# Design review: a two-helix minibinder against an IS200-like transposase domain

The target is the transposase IS200-like domain-containing protein from *Tardiphaga* sp.; the sequence shown may be only one domain of it.

Target sequence: MLQDRTGQPGDGRFYIPRLDQLDTSGCLPLRMILFVVQFRAMFDVGSGVASRLELSQFDEVSDHLHVLARTPSGDDWKFERFAPFSAARTGLDLTGARVTDHRLAPYNDGLAGKLGRLSRDRLPFYVCTPIEQTDDGESHRLFIPMGKRKGAITHCLLLKL

Starting binder, 63 residues: DDKVKEIAEYLIELLERNKKNPKKFSEEFKEEFDLIEKVVKKLFGGNPEIYKKFIKMKDEIEQ

Every structure and every outcome below is a model's computed view of the interface, and none of it was measured in a laboratory.

## N21R/L35Q

The first design made two mutations to the starting binder, which serves here as the parent, and its predicted affinity was far lower. N21 lies in a loop and had no lasting contact with the target. L35, on helix 2, had packed against the target's R31 and E60. With both mutations in place, the model no longer settled on a confident arrangement. Glutamine is more polar than leucine, which may suit that packing poorly, but the pair cannot show which mutation did the harm. The parent stayed as it was.

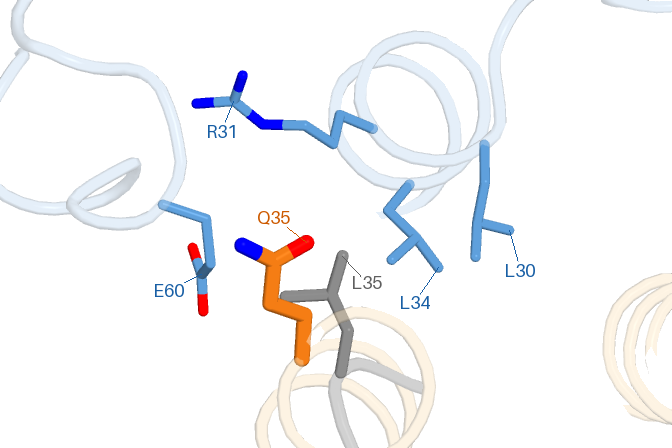
Close-up of L35Q, with the old side chain in gray, the new one in orange and target residues L30, R31, L34 and E60 in blue. Here and below, any dashes link polar atoms that lie close in one sampled model; the text goes by what most predictions agree on, which may be fewer bonds.

## K38Y

K38Y was tried alone on the same parent. Predicted affinity was far lower, so lysine was kept. K38 sits on helix 2, where its positive charge formed salt bridges with two acidic target residues, D59 and E60. Tyrosine carries no such charge, which probably matters beside two acids. The new side chain could not be placed with confidence, so its replacement contacts, if any, are unknown.

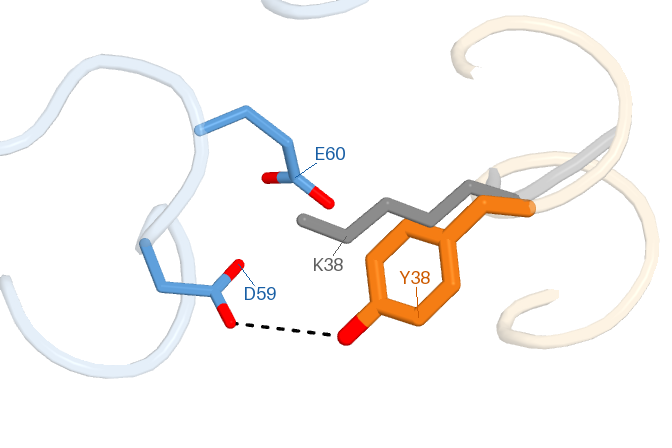
Close-up of K38Y, with target residues D59 and E60.

## I36L/K42N

This design changed two helix 2 residues, and it too had a far lower predicted affinity than the parent. I36 had packed on the target's L30 and L34. K42 had done more: a hydrogen bond to Q38, another to the backbone of Q57, and salt bridges with D59 and E60. I36L keeps a hydrophobic side chain of similar size, whereas K42N removes a positive charge near two acids. That makes K42N the likelier problem, though only as an inference, since the two were never separated and no confident arrangement emerged. Neither was carried forward.

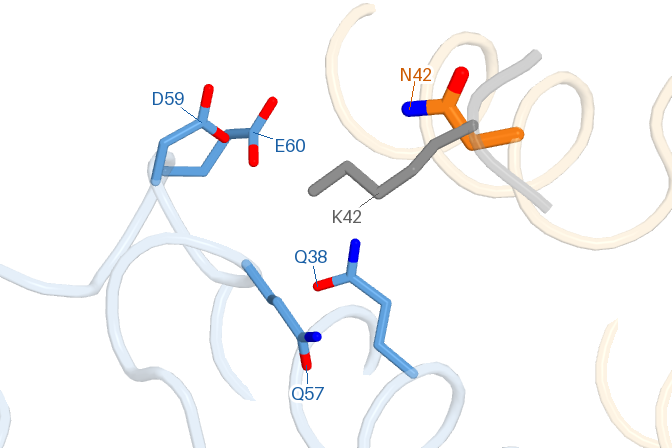
Close-up of K42N, with target residues Q38, Q57, D59 and E60.

## K3Y/E32Y

Here one mutation fell on each helix: K3Y on helix 1 and E32Y on helix 2. Predicted affinity was far higher, and the design became the new parent, with both tyrosines carried forward.

K3 had only grazed the target's D44 and V45. Y3 packed on A41 and made a hydrogen bond to the backbone of R40. E32 had packed on L30; Y32 instead packed on R31 and hydrogen-bonded to it. Tyrosine combines an aromatic ring with a polar hydroxyl, which may be why it could do both jobs at each site.

Other contacts moved as well. The binder's I7 gained packing on R40, Y10 on V36 and L15 on I33. In exchange, L35 lost its packing on R31, K38 its salt bridge with E60, and K42 its salt bridge with D59. The gain belongs to the pair, as neither tyrosine was tested alone.

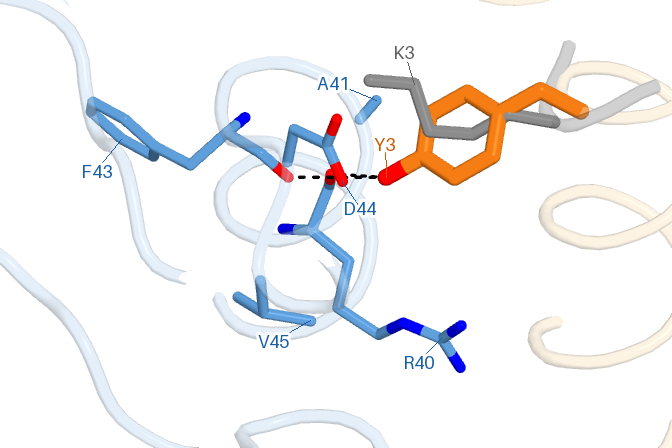
Close-up of K3Y, with target residues R40, A41, F43, D44 and V45.

## F29H/L35V

Two helix 2 residues changed in this design, and predicted affinity was far lower than the new parent's. F29 had made only slight contact with the target's L30, while L35 packed on L34 and E60. Valine is still hydrophobic but smaller than leucine, so it may have filled that site less well; histidine is also more polar than phenylalanine. The model gave no confident arrangement, and the pairing leaves the cause open. The parent was retained.

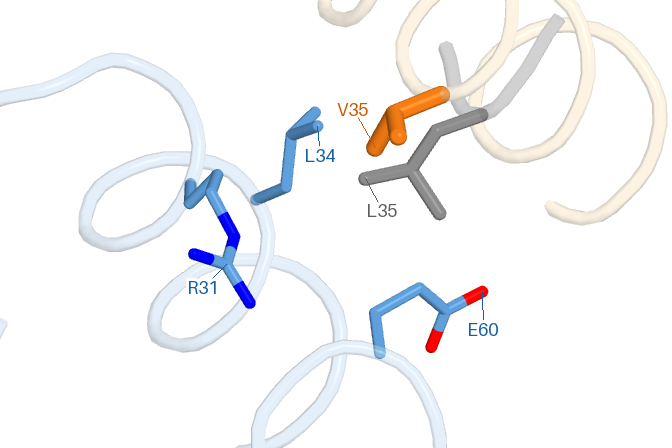
Close-up of L35V, with target residues R31, L34 and E60.

## K38Y, with Y3 and Y32 present

The same single mutation was now tested in the improved background, and again predicted affinity was far lower. In this parent K38 held a salt bridge with the target's D59 alone. Y38 found no lasting contact in its place, and the binder's Y10 also lost its packing on V37. As before, the missing positive charge offers a plausible reason. Lysine stayed at position 38.

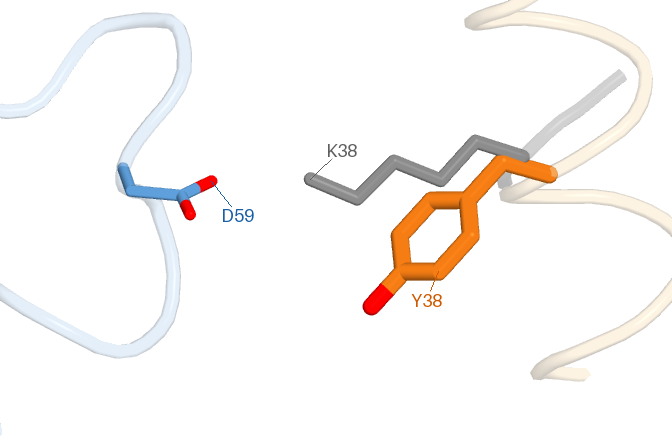
Close-up of K38Y in the later background, with target residue D59.

## I7T

I7T, a single mutation on helix 1, had lower predicted affinity, a plain loss rather than a large one. I7 had packed on the target's R40 and A41. T7 made only light contact with V37, R40 and A41, perhaps because threonine is more polar and offers less hydrophobic surface.

The change was felt elsewhere too. The binder's E6 lost its salt bridge with R40, and R17 lost both its packing on T24 and its hydrogen bond to that residue's backbone. New packing by N18 on I33 and by Y32 on L30 did not make up the difference in the prediction. I7 was kept.

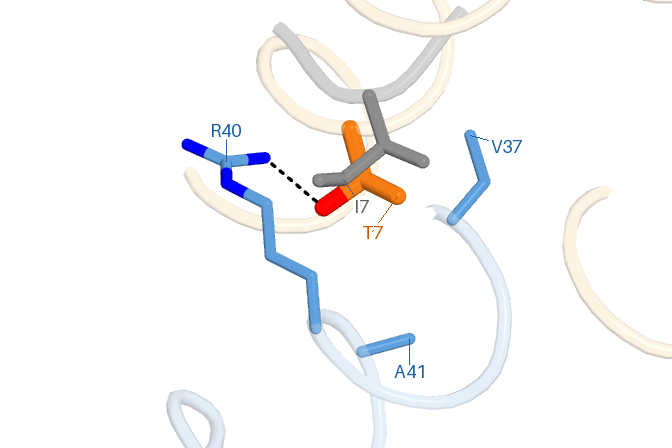
Close-up of I7T, with target residues V37, R40 and A41.

## E6W/Y32D

With E6W on helix 1 and Y32D on helix 2, predicted affinity was far lower. E6 had formed a salt bridge with the target's R40, but W6 had no stable contact. Y32 had packed on and hydrogen-bonded to R31; D32 packed on L30 instead. Aspartate has no aromatic ring, which may have cost the packing on R31.

The whole binder also shifted. Y10 lost its packing on V36 and V37, and Y3 its hydrogen bond to the backbone of R40. Y3 packing on R40, I7 packing on V37 and a K38 salt bridge with E60 appeared in return. With so much moving at once, neither mutation can be blamed alone, and the parent stood.

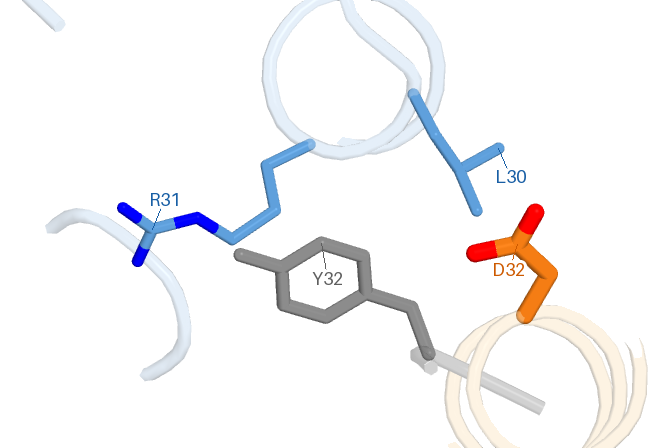
Close-up of Y32D, with target residues L30 and R31.

## K20R/L43M

This conservative pair, K20R on helix 1 and L43M on helix 2, still gave lower predicted affinity. K20 and R20 both made only passing contact with the target's 25–27 loop. L43 had packed on V37, Q38 and A41; M43 kept the first two but lost A41. The binder's R17 also lost its packing on T24. The change in side-chain shape at position 43 may have contributed, but the two mutations were not separated. Neither was adopted.

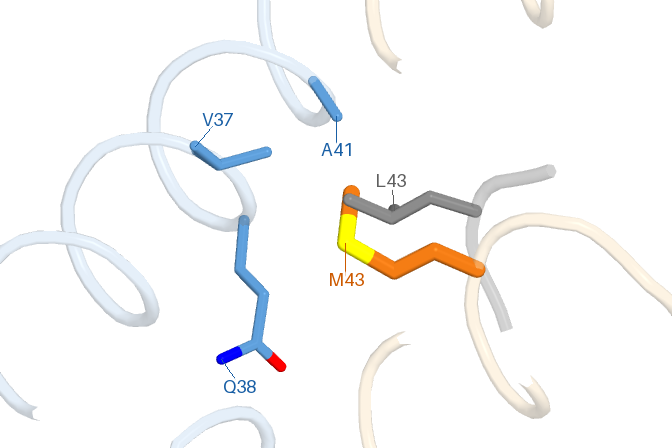
Close-up of L43M, with target residues V37, Q38 and A41.

## E28K

E28K reversed the charge of a single helix 2 residue, and predicted affinity was far lower. E28 had packed on the target's P29 and L30 and made a hydrogen bond to the backbone of L30. No confident arrangement survived the mutation. Swapping a negative side chain for a positive one probably disrupted that local bonding. Glutamate remained in the parent.

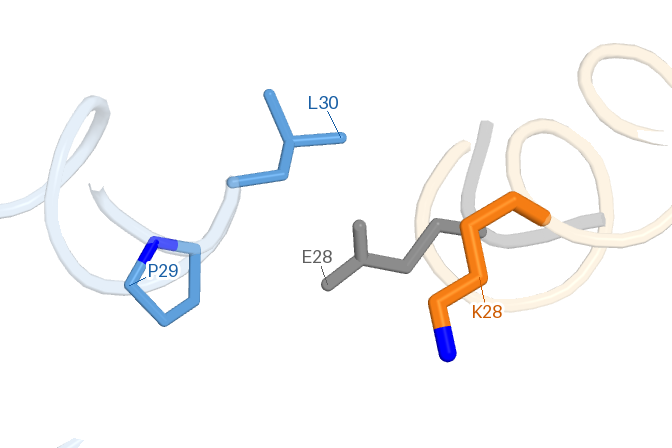
Close-up of E28K, with target residues P29 and L30.

## Y3Q

Replacing the helix 1 tyrosine with glutamine left predicted affinity about the same, and the parent was not changed. Y3 had packed on the target's A41 and hydrogen-bonded to the backbone of R40. Q3 gave up both contacts and packed on V45. It seems that position 3 can tolerate a polar side chain without an aromatic ring, and that this particular hydrogen bond is not indispensable.

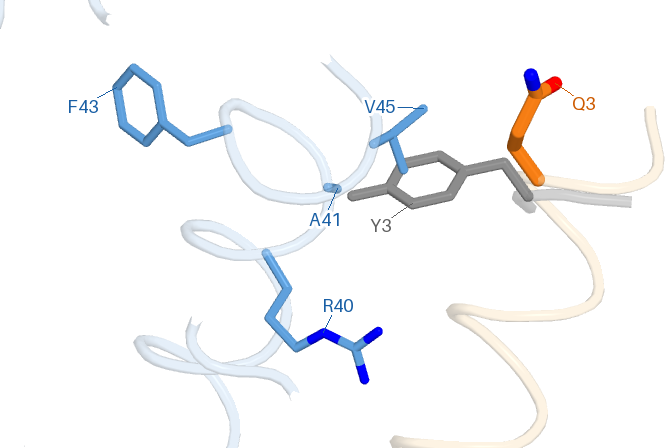
Close-up of Y3Q, with target residues R40, A41, F43 and V45.

## L35H/K42S

This helix 2 pair brought far lower predicted affinity. H35 kept the packing of L35 on the target's L34 and E60, so the contacts at that position do not explain the fall. K42 had only brushed Q38, M42 and Q57 in this parent, and S42 had no lasting contact. Farther away, the binder lost I7 packing on A41, L15 on I33 and R17 on T24. Serine's smaller, uncharged side chain may be part of the reason, but the evidence does not separate the two. Both original residues stayed.

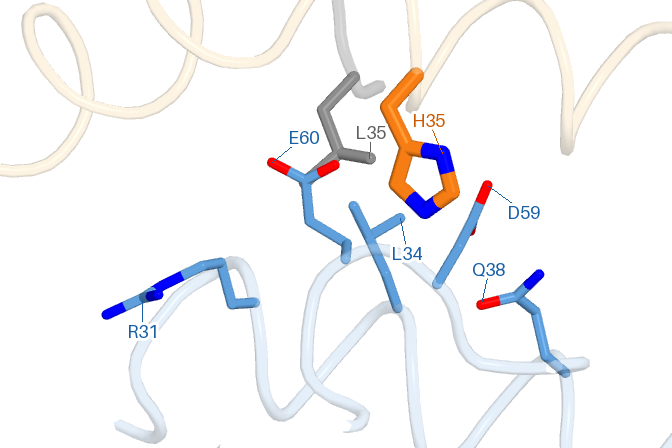
Close-up of L35H, with target residues R31, L34, Q38, D59 and E60.

## I7S/L43Y

I7S on helix 1 and L43Y on helix 2 together gave far lower predicted affinity. I7 had packed on the target's R40 and A41; S7 exchanged this for a hydrogen bond to R40. Y43 kept L43's packing on Q38 and A41 but lost V37. Beyond the mutated sites, Y3 lost packing on A41, Y10 on V37, and K24 its salt bridge with E138. Serine's small, polar side chain is a plausible weakness at position 7, though L43Y may share the responsibility. The parent was unchanged.

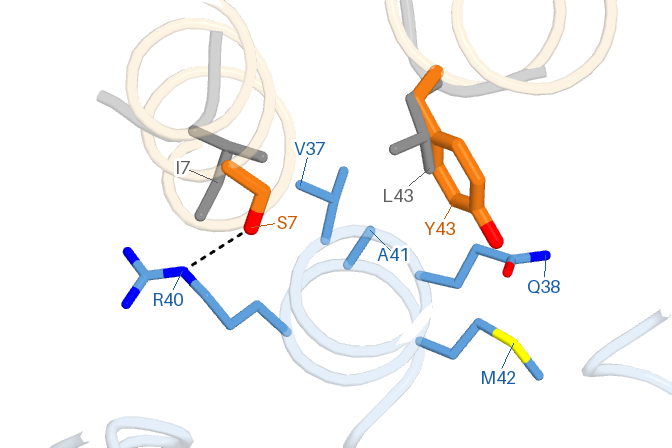
Close-up of L43Y and I7S, with the old binder laid onto the new pose and target residues V37, Q38, R40, A41 and M42.

## E6P/Y10L

Both mutations in this design were on helix 1, and predicted affinity was far lower. P6 had no stable contact where E6 had held a salt bridge with the target's R40. Y10 had packed on V36, V37 and R40; L10 kept only V37. Losing tyrosine's aromatic ring may account for some of that reduced packing. Nearby, L14 no longer packed on T24, and R17 lost its hydrogen bonds to T24 and to that residue's backbone. The pair leaves the main cause unresolved, and neither mutation was carried forward.

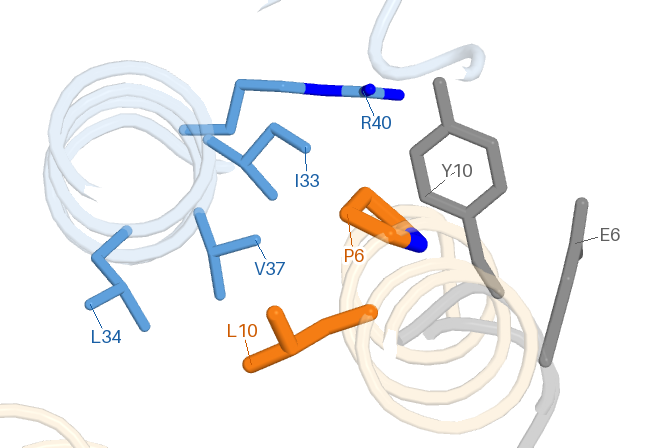
Close-up of Y10L and E6P, with the old binder laid onto the new pose and target residues I33, L34, V37 and R40.

## Y3L/L11M

This helix 1 pair also had far lower predicted affinity than the parent. Y3 had packed on the target's A41 and hydrogen-bonded to the backbone of R40, and L11 had packed on V37. Neither new side chain could be placed confidently. Leucine has no polar group, unlike the tyrosine and glutamine that gave similar predictions at position 3, so Y3L may be the weaker choice. L11M was present too, however, and its share is unknown. The parent was kept.

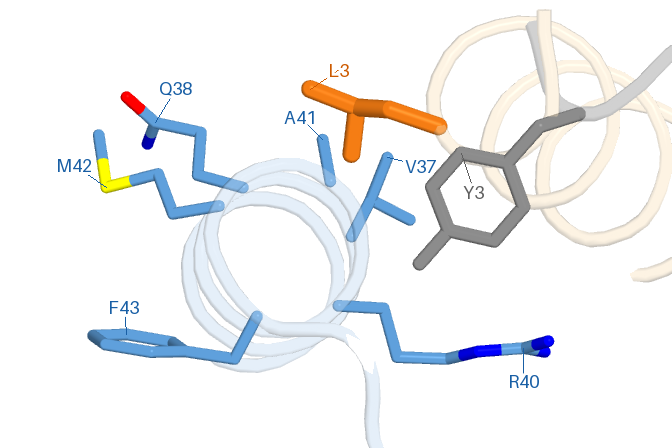
Close-up of Y3L, with the variant laid onto the earlier design's pose and target residues V37, Q38, R40, A41, M42 and F43.

## L43A

L43A, tested alone, sent predicted affinity far lower. L43 had packed on the target's V37, Q38 and A41 from helix 2. Alanine is much smaller and probably cannot cover the same hydrophobic surface. The model had no confident arrangement to offer in its place, and leucine was retained.

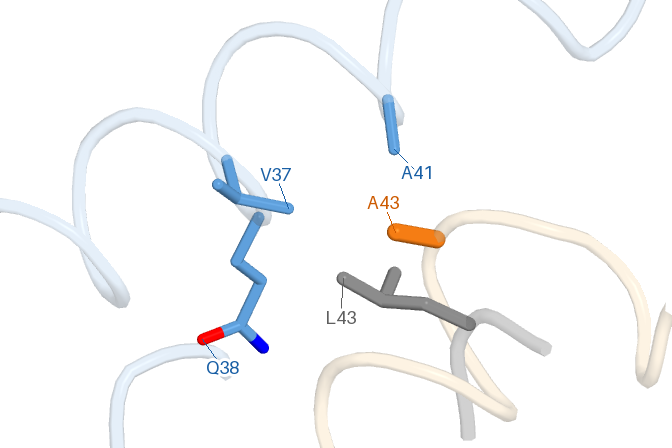
Close-up of L43A, with target residues V37, Q38 and A41.

## Y3H

With Y3H as its only mutation, this design had higher predicted affinity and became the new parent, carrying H3 alongside Y32. Y3's packing on the target's A41 and its hydrogen bond to the backbone of R40 gave way to a hydrogen bond from H3 to the backbone of A41. Y32 gained packing on L30, while L43 lost packing on A41. Histidine is smaller than tyrosine but still aromatic and polar, which may suit the site. The contacts are largely an exchange, so they do not fully explain the gain.

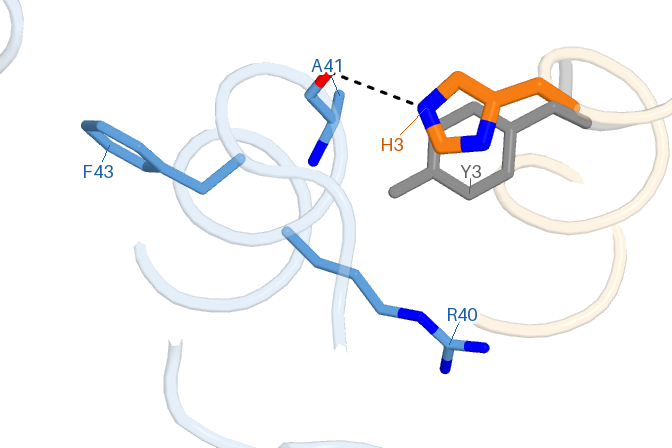
Close-up of Y3H, with target residues R40, A41 and F43.

## E6Q/L11M

The last design added two helix 1 mutations, and predicted affinity was higher again. It replaced the parent, with both mutations kept. Q6 gave up E6's salt bridge with the target's R40 and made only slight contact with V45. M11 preserved L11's packing on V37.

The larger changes were around the target's D23, where Y10 and L14 gained packing. E13 also came close to D23, an unfavorable pairing of like charges. Y10 lost a hydrogen bond to the backbone of L19, L14 its packing on T24, and R17 a hydrogen bond to T24. These mixed changes do not clearly explain the improvement, and the credit belongs to the pair.

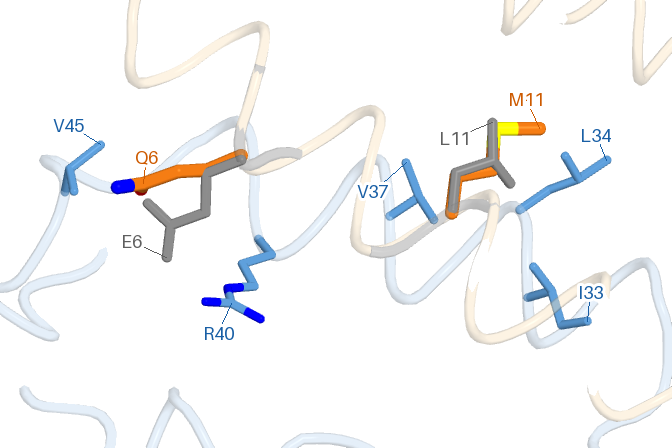
Close-up of L11M and E6Q, with target residues I33, L34, V37, R40 and V45.

## The final design

The best design overall was this last one, which differs from the starting binder by K3H, E6Q, L11M and E32Y. Its predicted affinity was far higher than the starting design's, and its modelled interface was confident.

Final binder: DDHVKQIAEYMIELLERNKKNPKKFSEEFKEYFDLIEKVVKKLFGGNPEIYKKFIKMKDEIEQ

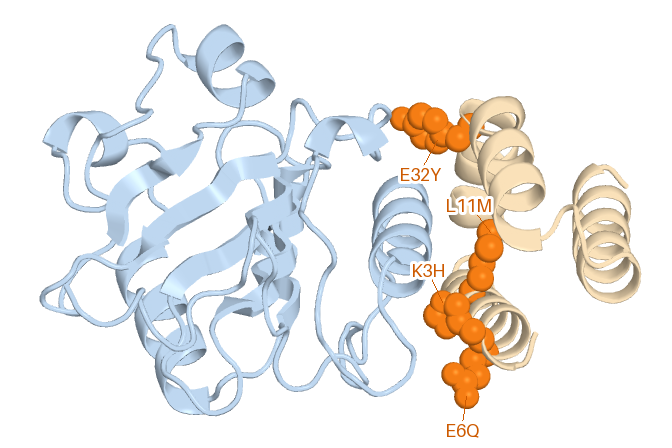
The whole final complex, with the target in pale blue, the binder in pale orange and the side chains that differ from the start shown as orange spheres.

## What this target wants from a binder

The predictions favor a hydrophobic core across both helices. On helix 1, I7 packs on the target's R40 and A41; threonine alone lowered predicted affinity, and serine did badly in a pair. On helix 2, L43 covers V37 and Q38. Alanine there was far worse by itself, while methionine and tyrosine fell short only in pairs. L35 is also best left as leucine for now: glutamine, valine and histidine all accompanied large losses, but never alone. Y10 is worth keeping for its broad packing, though its one replacement was also paired.

Charge matters most clearly at position 38. Lysine faces the acidic D59, and tyrosine failed there in two backgrounds. E28 should likewise stay negative, given its hydrogen bond to the backbone of L30 and the large loss with lysine. K42 looks worth preserving, but both of its replacements came with partners. The salt bridge from E6 to R40 appears dispensable, since Q6 was accepted alongside M11; tryptophan and proline at position 6 appeared only in designs that fared far worse.

Position 3 favors a polar side chain near R40 and A41, with histidine predicted best, tyrosine and glutamine about level, and leucine doubtful. At position 32, tyrosine reaches L30 and R31 and belongs to the best designs, though its own contribution was never isolated. Position 11 accepts methionine in the final background. The closeness of E13 to D23 remains a possible weakness, and no mutation there has been tried.